The target is a DNA-binding transcriptional regulator of the PadR family from Actinomycetes; the sequence shown may be one domain of it. No laboratory measurements enter this account: the structures, and every effect on binding, are computational predictions.

Target sequence: MARRGGVLELAVLGLLHEAPMHGYELRKRLNARFGWGRALSYGSLYPCLKSLLARDCVREDSSADDTDRTSAGNTARRRARIVYRLTPAGEQLLTELLAEGGPSAWDDDNFGVRLAFFARTDATVRLRILEGRRRRLEERLDRTRAQLHRTQERLDTYALELQRHGVESVEREVHWLSDLIASERVGHPAAADQPEDQRPEDQHPRERHPEEH

Starting binder sequence: DFDFANMSPDEQLQFFQDFLAMMPGAAEAFAAIEAGDEGALTGEILEDLVEHFGDEEIEDLREFENEPDLSPELRRKIRRFIRKASRLRRRYLQ

This is the structural model for those sequences.
């Protein structure tokens, strides 16, 4: 499932908001900052950049150090110095994406990237994302505990240990999210004042599961 | 998602060259190899290619090579580039 396209778009916009950069540096920072399941390829990044260029959300600048592309005898050699920069339209798109706080924001594929941009995300949206993520993991925890209970007598020692490790990993993440939610509520009382007994609607729509993993 | 069905062979080549420009040294190396001027692959161009053109970059190029509706000529150029750039890199690292 390569819905990395949508989350990759947000990540690109977010990094270019911090600074204009060459495509090589952009790929390097995307890989260093975000835990993609595998390293981000140029084959994934370039189509995303072309889409953003076509929508005028990103533009190409010549490098300030690109000294003389008209030098004699250099027409067969292109400098790989294209610098990408966010446009005002790209800044607006970033703002709109960061304001989204629905179920896609706490999907397995998207949550890490959303968390990485929390400093630029409204406190109310942050809390909603954290709470949605915790509910999703609590549901997963219930399912994996039930599965372990049904199968534990049939598992050998190493298979059982692997299953228990999986349950414990989800438990740790739920605990971490609970601590983070508590910290958000103390630090941002206005966001925490949403009436929990008056929440307009419980937003647990039946979503299609993101594909594998 | 590339839409090569609606591109001429020249447009596909330009698109590929722009794609390569994201990889340090790669666009310059491709131009030199296609011109038969591999001796021009020295200095900073060679160092960039050696440092940044590894297995992941080769995989990217193979995915590009396998895109549907790519002209046979461009497919051959990409295949040649992969072969010669890989050989050059191996010799430098020896």
């Amino acid at each position: 499932m390569a819905r990395r396209g949508g989350v990759l778009e947000l990540a690109v916009l977010g990094l270019l908001h911090e600074a204009p950069m060459h495509g090589y540096e952009l790929r390097k920072r995307l890989n260093a900052r975000f835990g993609w399941g595998r390293a981000l390829s140029y084959g994934s990044l370039y189509p995303c950049l072309k889409s953003l260029l076509a929508r005028d959300c990103v533009r190409e600048d010549s490098s300030a150090d690109d000294t003389d592309r008209t030098s004699a005898g250099n027409t067969a050699r292109r400098r790989a110095r294209i610098v990408y920069r966010l446009t005002p339209a790209g800044e607006q798109l970033l703002t709109e994406l960061l304001a989204e706080g629905g179920p896609s924001a706490w999907d397995d594929d998207n949550f890490g990237v959303r968390l990485a941009f929390f400093a630029r995300t409204d406190a109310t949206v942050r809390l909603r994302i954290l709470e949605g993520r915790r509910r999703r993991l609590e549901e997963r925890l219930d399912r994996t505990r039930a599965q372990l209970h049904r199968t534990q007598e049939r598992l050998d020692t190493y298979a059982l240990e692997l299953q228990r490790h999986g349950v414990e990993s989800v438990e740790r993440e739920v605990h971490w999210l609970s601590d983070l939610i508590a910290s958000e509520r103390v630090g941002h009382p206005a966001a925490a004042d949403q009436p929990e007994d008056q929440r307009p609607e419980d937003q647990h729509p039946r979503e299609r599961h993101p594909e594998e993993h | 998602d590339f839409d090569f069905a609606n591109m001429s062979p020249d447009e596909q080549l330009q698109f590929f060259q722009d794609f390569l420009a994201m990889m340090p040294g790669a666009a310059e190396a491709f131009a030199a190899i296609e011109a038969g001027d591999e001796g021009a692959l020295t200095g900073e161009i060679l160092e960039d290619l050696v440092e940044h053109f590894g297995d992941e970059e080769i995989e990217d190029l193979r995915e590009f090579e396998n895109e549907p509706d790519l002209s046979p000529e461009l497919r051959r150029k990409i295949r040649r580039f992969i072969r010669k750039a890989s050989r050059l890199r191996r010799r430098y690292l020896q």

The starting design is a 94-residue minibinder that sits against a largely helical face of the target. Its first helix and the loop after it supply most of the apolar contact. The binder's F15 and F19 lie against the target's Y46, with F19 also reaching Y42 and G43, while M22 sits among Y42, L45, Y46 and L49. Nearby, the binder's F2 rests on the target's P47, M23 on Y42 and P24 on Y24.

The remaining contacts are mostly polar. The binder's E56 and E57 form salt bridges with the target's R27, E44 pairs with R81, and H52 hydrogen-bonds to Y24. D60 hydrogen-bonds to S41 and to the backbone of Y42. On the second helix, E28 and A31 lie against R78 and A76, at the edge of an arginine-rich stretch of the target. Each round below starts from the current lead, the best-ranked design so far.

**Round 1: M22I with E28Y**

The first round changes two binder residues. M22, on helix 1, touches the target's Y42, L45, Y46 and L49; E28, on helix 2, lies against R78. Given M22I and E28Y together, the model would expect binding that is diminished, and the starting design remains the current lead. I22 keeps Y42 and Y46 but loses L45 and L49, while Y28 stays on R78. New contacts from D18 to Y46 and from E63 to R38 do not compensate. The poorer apolar contact at position 22 may contribute, though the pair cannot be separated.

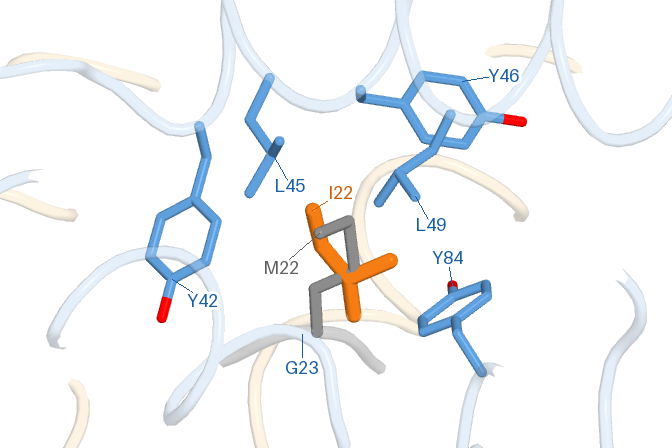
Close-up of M22I, with the old side chain in gray, the new one in orange and the target's residues, including Y42, L45, Y46 and L49, in blue. These views use one predicted model apiece and draw its polar contacts as dashes; a bond that most other predictions lack is treated as absent in the text.

**Round 2: P68Q**

P68 lies in a binder loop and has no lasting contact with the target. The annotation for P68Q is affinity-neutral, as a prediction, and the mutation is not carried forward. Q68 also finds no partner on the target. A position this detached from the interface probably has little direct influence on binding.

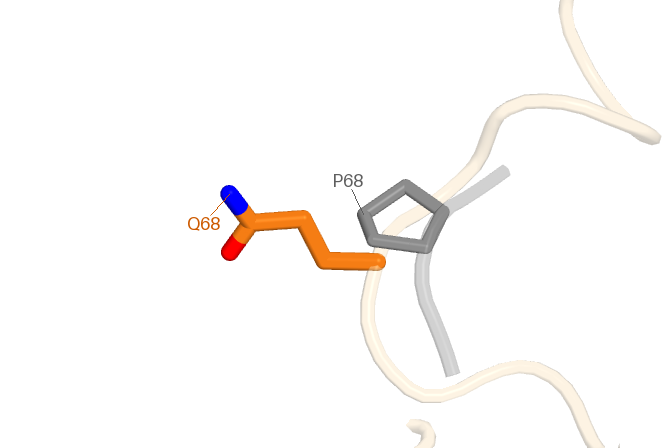
Close-up of P68Q, with no target residue near enough to be drawn.

**Round 3: M22V with A27E**

This round returns to M22 and its contacts with the target's Y42, L45, Y46 and L49, and adds a mutation at A27, a helix 2 residue without a steady target contact. I'd call M22V with A27E a predicted loser for binding the target; the current lead stands. The predicted complex is too uncertain for the new contacts to be read. Valine is smaller than methionine and may fill the apolar site less well, but the added charge of E27 could equally matter.

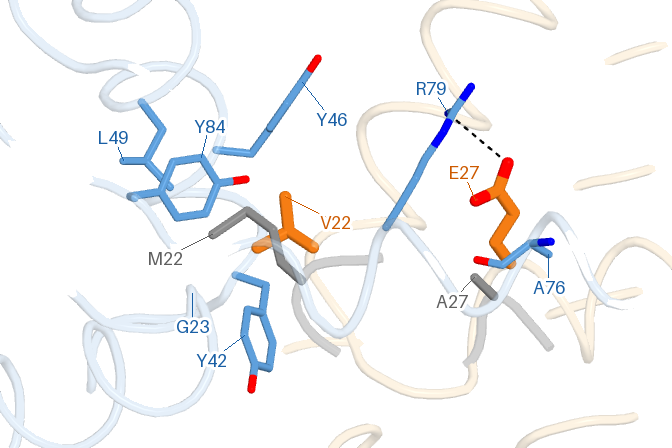
Close-up of M22V and A27E, with target residues including Y42, Y46, L49 and R79.

**Round 4: E44D**

E44, on helix 3 of the binder, forms a salt bridge with the target's R81. E44D keeps the negative charge on a shorter side chain. E44D on the target: a probable wash, by prediction, so the current lead is unchanged. D44 loses the salt bridge and settles on no steady partner. Elsewhere, E28 gains contact with A80 and F19 loses G43. The E44 salt bridge may therefore contribute little in this design.

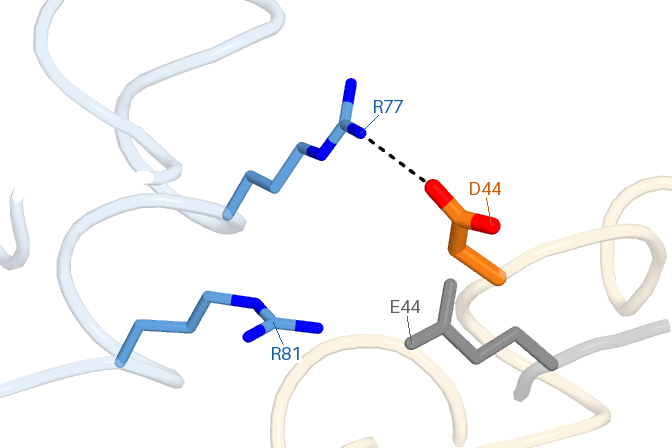
Close-up of E44D, with the target's R77 and R81.

**Round 5: D18N**

D18, on helix 1, makes only marginal contact with the target's Y46. D18N replaces its charged carboxylate with a neutral amide of similar size. When introduced into this binder, D18N is predicted to have no effect on binding to the target, and it is not kept. N18 remains just as marginal to Y46, which suggests that the charge at this position matters little here.

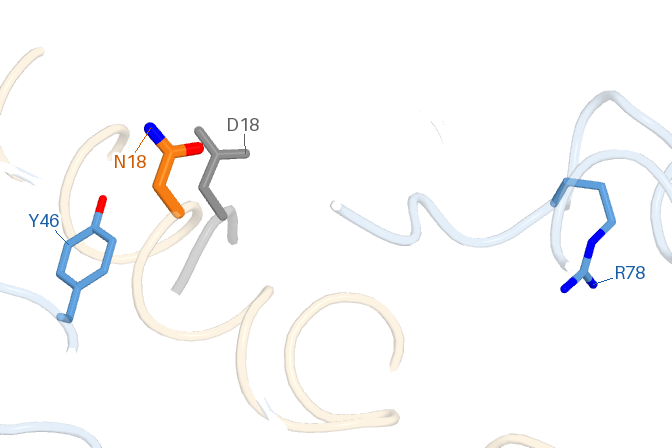
Close-up of D18N, with the target's Y46 and R78.

**Round 6: M22F with E57M**

Two contact residues change together: M22, in its apolar site between Y42, L45, Y46 and L49, and E57, on helix 4, which forms a salt bridge with the target's R27 and touches Y42. Relative to the current lead, M22F with E57M is predicted to weaken the association with the target, and the lead is retained. The new arrangement is not predicted with enough confidence to assign contacts. Losing the negative charge opposite R27 is a plausible part of the cost, but the effect of F22 cannot be separated from it.

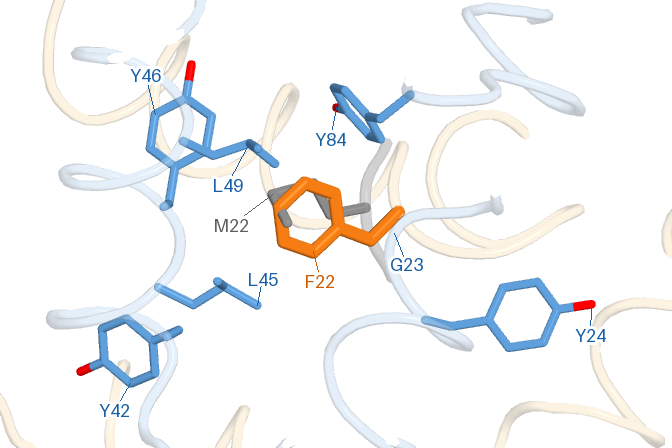
Close-up of M22F, with target residues including Y24, Y42, L45, Y46 and L49.

**Round 7: A21G with M22N**

A21 only grazes the target's I82, while its neighbor M22 makes the apolar contacts already described. Here A21 becomes glycine and M22 becomes asparagine. Given A21G and M22N, the model would expect binding that is diminished; neither mutation is carried forward. Again, the contacts of the new residues cannot be read reliably. A polar amide is probably a poor match for the apolar surroundings of position 22, although A21G may share the blame.

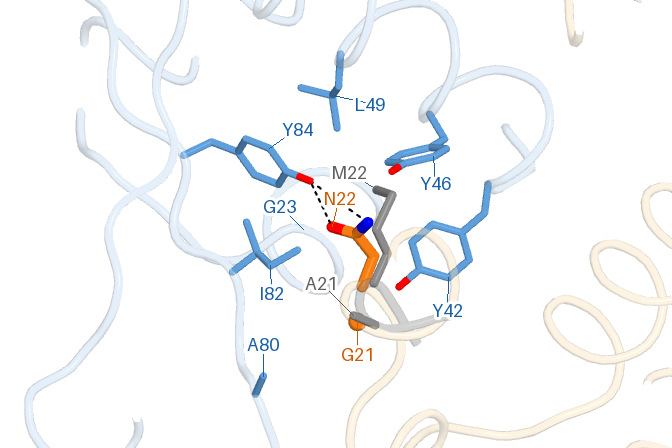
Close-up of M22N and A21G, with target residues including Y42, Y46, L49 and I82.

**Round 8: F19M**

F19, on helix 1 of the binder, lies against the target's Y42, G43 and Y46. F19M exchanges its aromatic ring for a flexible, still apolar chain. The annotation for F19M is affinity-enhancing, as a prediction, and the mutation enters the current lead. M19 keeps Y42 and Y46 but no longer rests on G43. D18 now lies more firmly on Y46, while D60 gives up its contact with Y42. The contact changes point both ways and do not explain the gain.

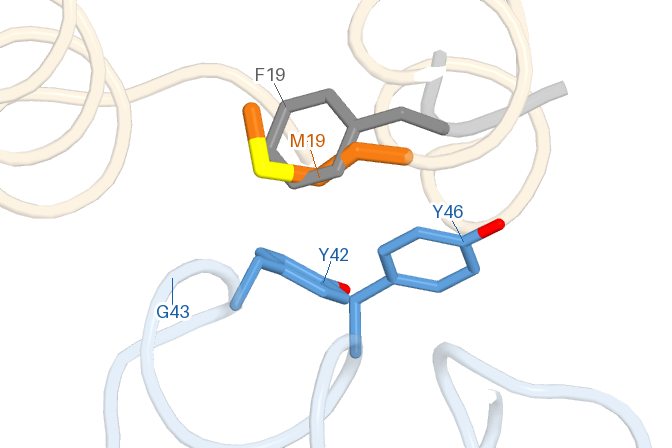
Close-up of F19M, with the target's Y42, G43 and Y46.

**Round 9: F2V with E44D**

The binder's F2 rests on the target's P47. In the current lead, E44 forms salt bridges with R77 and R79. This round makes F2 a valine and brings back E44D. I'd call F2V with E44D a predicted winner for binding the target, and both mutations are carried forward. V2 keeps its place on P47, D44 falls back to a slight contact with R78, and P24 gains R81. E44D alone was predicted neutral in round 4, so F2V may supply the benefit, but that test used a different lead.

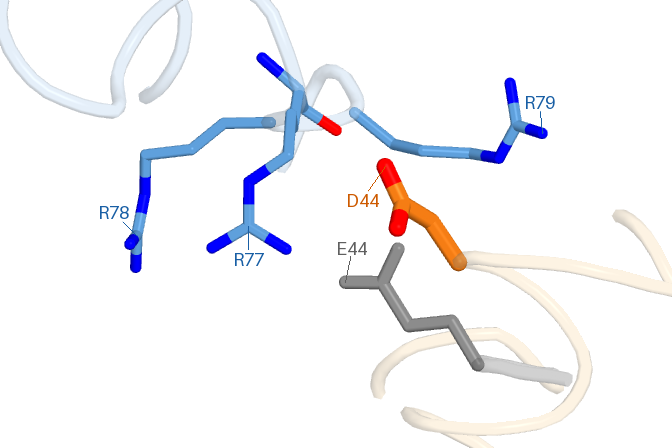
Close-up of E44D, with the target's R77, R78 and R79.

**Round 10: M22L**

M22 now touches the target's G23, Y42, L45, Y46 and L49, and its backbone hydrogen-bonds to that of Y24. M22L is tested alone. M22L on the target: a probable wash, by prediction, and M22 stays in the current lead. L22 keeps the backbone hydrogen bond and most of the apolar contacts, exchanging G23 for Y84. Elsewhere, D60 loses a salt bridge with R27. Leucine is similar enough in size and polarity to be a plausible substitute.

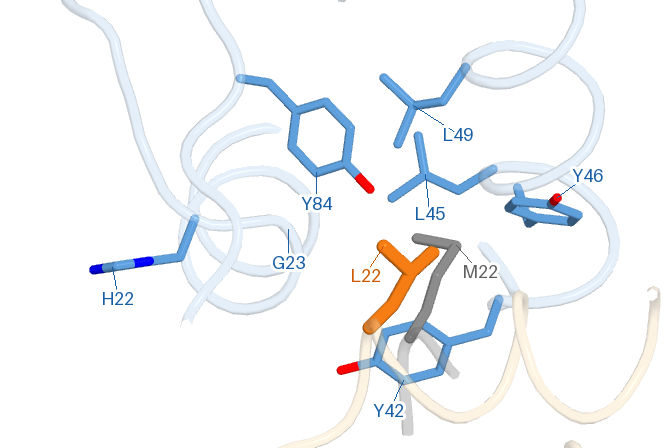
Close-up of M22L, with target residues including G23, Y42, L45, Y46, L49 and Y84.

**Round 11: M19R with E57Q**

M19 lies on the target's Y42 and Y46, and E57 forms a salt bridge with R27. M19R puts a positive charge on helix 1, while E57Q removes a negative one from helix 4. When introduced into this binder, the pair is predicted to impair binding to the target, and the current lead is unchanged. R19 keeps only Y46, and Q57 makes slight contact with R27 and Y42. D60 loses its salt bridge with R27 and moves its backbone hydrogen bond from Y42 to G43, while gaining one to S41. The lost charge pairing with R27 probably hurts, but M19R is not excluded as a cause.

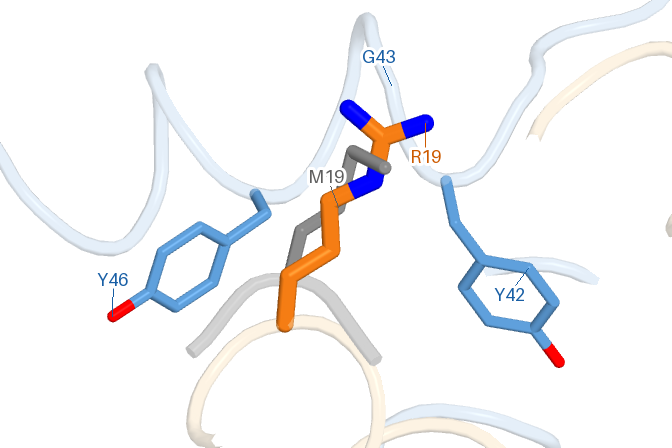
Close-up of M19R, with the target's Y42, G43 and Y46.

**Round 12: D18M with D44Q**

D18 lies against the target's Y46, and D44 makes slight contact with R78. D18M and D44Q both remove a negative charge. Relative to the current lead, the pair is predicted to weaken the association with the target; neither mutation is kept. M18 stays on Y46 and Q44 moves onto R77, but P24 loses R81. With arginines close by, the loss of negative charge at position 44 may be unfavorable, though D18M could also be responsible.

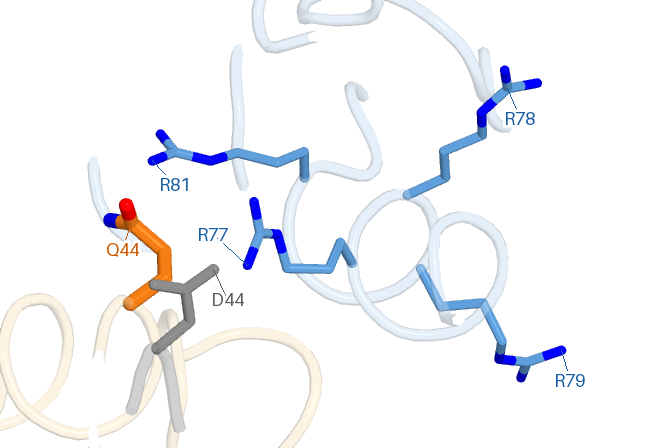
Close-up of D44Q, with the target's R77, R78, R79 and R81.

**Round 13: D18G**

D18 again starts in contact with the target's Y46. D18G removes its side chain altogether. Given D18G, the model would expect binding that is unaltered, and D18 is retained. G18 has only slight contact with Y46. As with D18N, the result suggests that the aspartate side chain is not essential here.

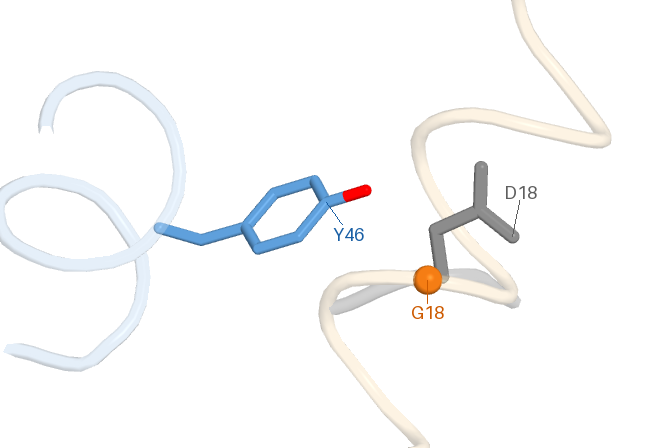
Close-up of D18G, with the target's Y46.

**Round 14: E28Q with E57F**

In the current lead, E28 has no steady target contact, whereas E57 forms a salt bridge with the target's R27. The mutations make these residues glutamine and phenylalanine. The annotation for E28Q with E57F is strongly affinity-reducing, as a prediction, and the lead stands. Q28 actually gains contacts with A76 and A80 and a hydrogen bond to the backbone of A76. F57 lies on Y42 but has no charge to pair with R27, which may explain much of the loss, although the two mutations were not tested separately.

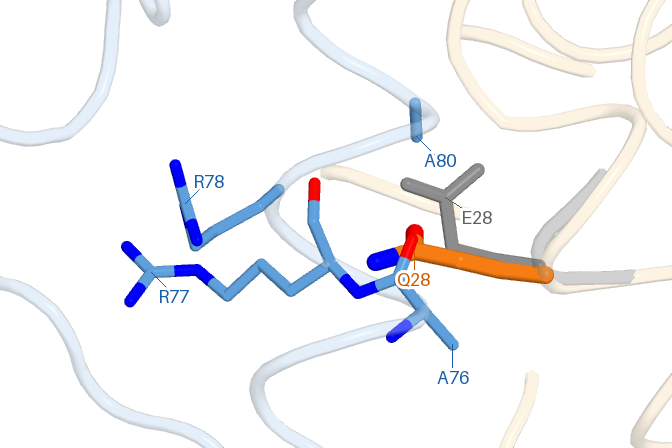
Close-up of E28Q, with the old binder laid onto the new pose and the target's A76, R77, R78 and A80.

**Round 15: M22L with H52F**

M22L returns, now alongside H52F on helix 3. M22 has the apolar contacts and backbone hydrogen bond seen in round 10, and H52 lies against the target's Y24. I'd call M22L with H52F a predicted winner for binding the target, and both enter the current lead. L22 touches G23, Y42, L45, Y46, L49 and Y84, with backbone hydrogen bonds to G23 and Y24. F52 reaches H22, Y24 and R81, while P24 loses Y24 and E56 loses R27. Since M22L alone was predicted neutral, the broader aromatic contact of F52 is a likely source of the gain, though the two may act together.

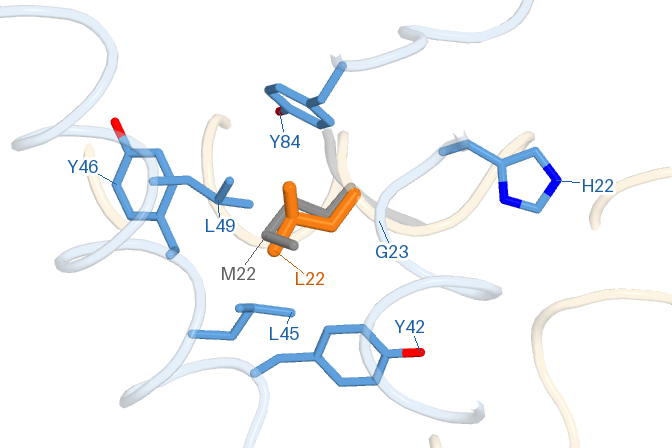
Close-up of M22L, with target residues including G23, Y42, L45, Y46, L49 and Y84.

**Round 16: D48E with D60Y**

D48, on helix 3, forms a salt bridge with the target's R81. D60, on helix 4, touches S41 and Y42 and hydrogen-bonds to the backbone of Y42. The mutations lengthen the first side chain and replace the second with a tyrosine. D48E with D60Y on the target: a probable impairment, by prediction, so the current lead is kept. E48 pairs with both R79 and R81, and Y60 keeps S41 and Y42 but hydrogen-bonds to the backbone of G43. P24, E28 and E56 gain contacts with Y24, R79 and R27, respectively. L22, however, loses G23 and L49, which may offset these gains. Neither mutation can be blamed alone.

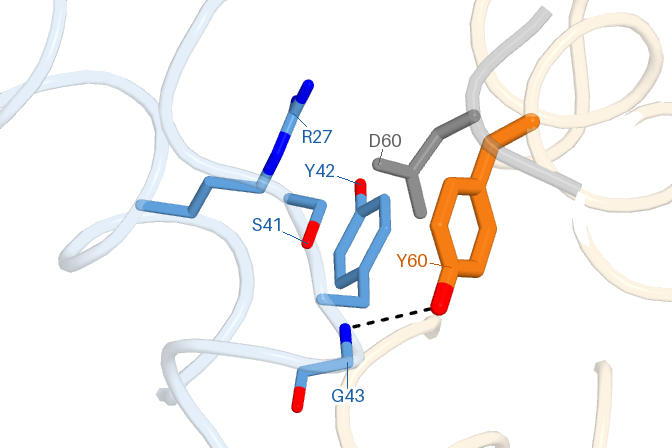
Close-up of D60Y, with the target's R27, S41, Y42 and G43.

**Round 17: L22D with F52W**

Both residues introduced in round 15 change again. L22 sits among the target's G23, Y42, L45, Y46, L49 and Y84, and F52 lies against H22, Y24 and R81. L22D introduces a negative charge; F52W, a larger aromatic ring. When introduced into this binder, the pair is predicted to impair binding to the target severely, and it is not carried forward. No dependable contacts can be assigned to either new residue. A charged side chain is probably unsuited to the apolar site around position 22, but the contribution of F52W remains unknown.

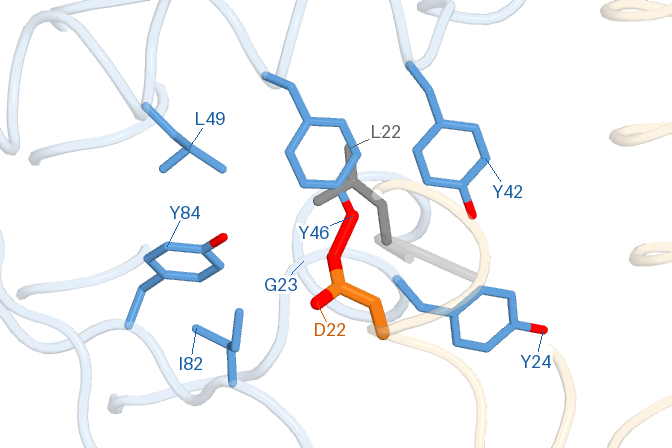
Close-up of L22D, with target residues including Y24, Y42, Y46, L49 and Y84.

**The final design**

The best design overall is the lead from round 15, which carries F2V, F19M, M22L, E44D and H52F. It is predicted to bind far better than the starting design, and its modelled interface is confident.

Final binder sequence: DVDFANMSPDEQLQFFQDMLALMPGAAEAFAAIEAGDEGALTGDILEDLVEFFGDEEIEDLREFENEPDLSPELRRKIRRFIRKASRLRRRYLQ

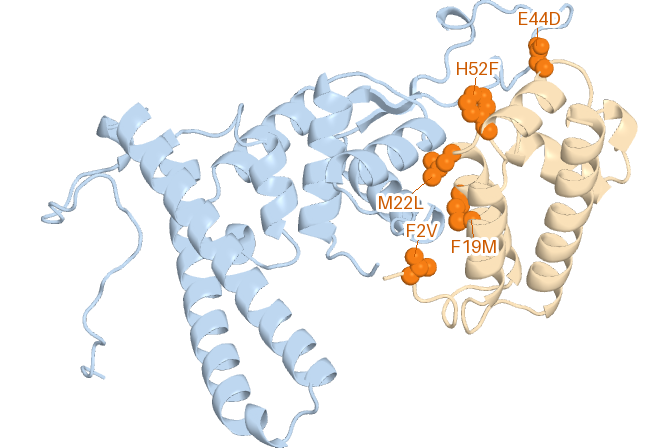
The whole final complex, with the target in pale blue, the binder in pale orange and the side chains that differ from the start as orange spheres.

**What this target wants from a binder**

The predictions favor an apolar first helix against the target's Y42, L45, Y46 and L49. Binder position 22 is central: methionine and leucine are both tolerated, whereas isoleucine, valine, phenylalanine, asparagine and aspartate all appear in losing pairs. Those pairings leave the individual penalties uncertain, but polar or charged replacements look especially risky. At position 19, methionine is predicted to improve on phenylalanine; arginine appears only in a losing pair. Valine at position 2 is compatible with P47, and its benefit is likely but not isolated.

Around the target's H22, Y24 and R81, the predictions favor phenylalanine at binder position 52, with tryptophan unproven. On helix 4, a negative charge at position 57 suits R27 and K28. Every replacement of E57 accompanies a loss, always with a partner, so keeping it is the cautious choice. D60, which hydrogen-bonds to the backbone of Y42, also merits keeping, although D60Y was tested only with D48E.

Other positions seem more forgiving. D18 tolerates asparagine and glycine, and P68 tolerates glutamine. Position 44 accepts either acidic residue, while glutamine there remains doubtful. More contacts do not guarantee a better prediction: some losing designs gain them, and F19M improves the prediction while losing some. What the predictions favor is an apolar helix 1, an aromatic residue facing Y24, and acidic side chains retained opposite the target's basic ones.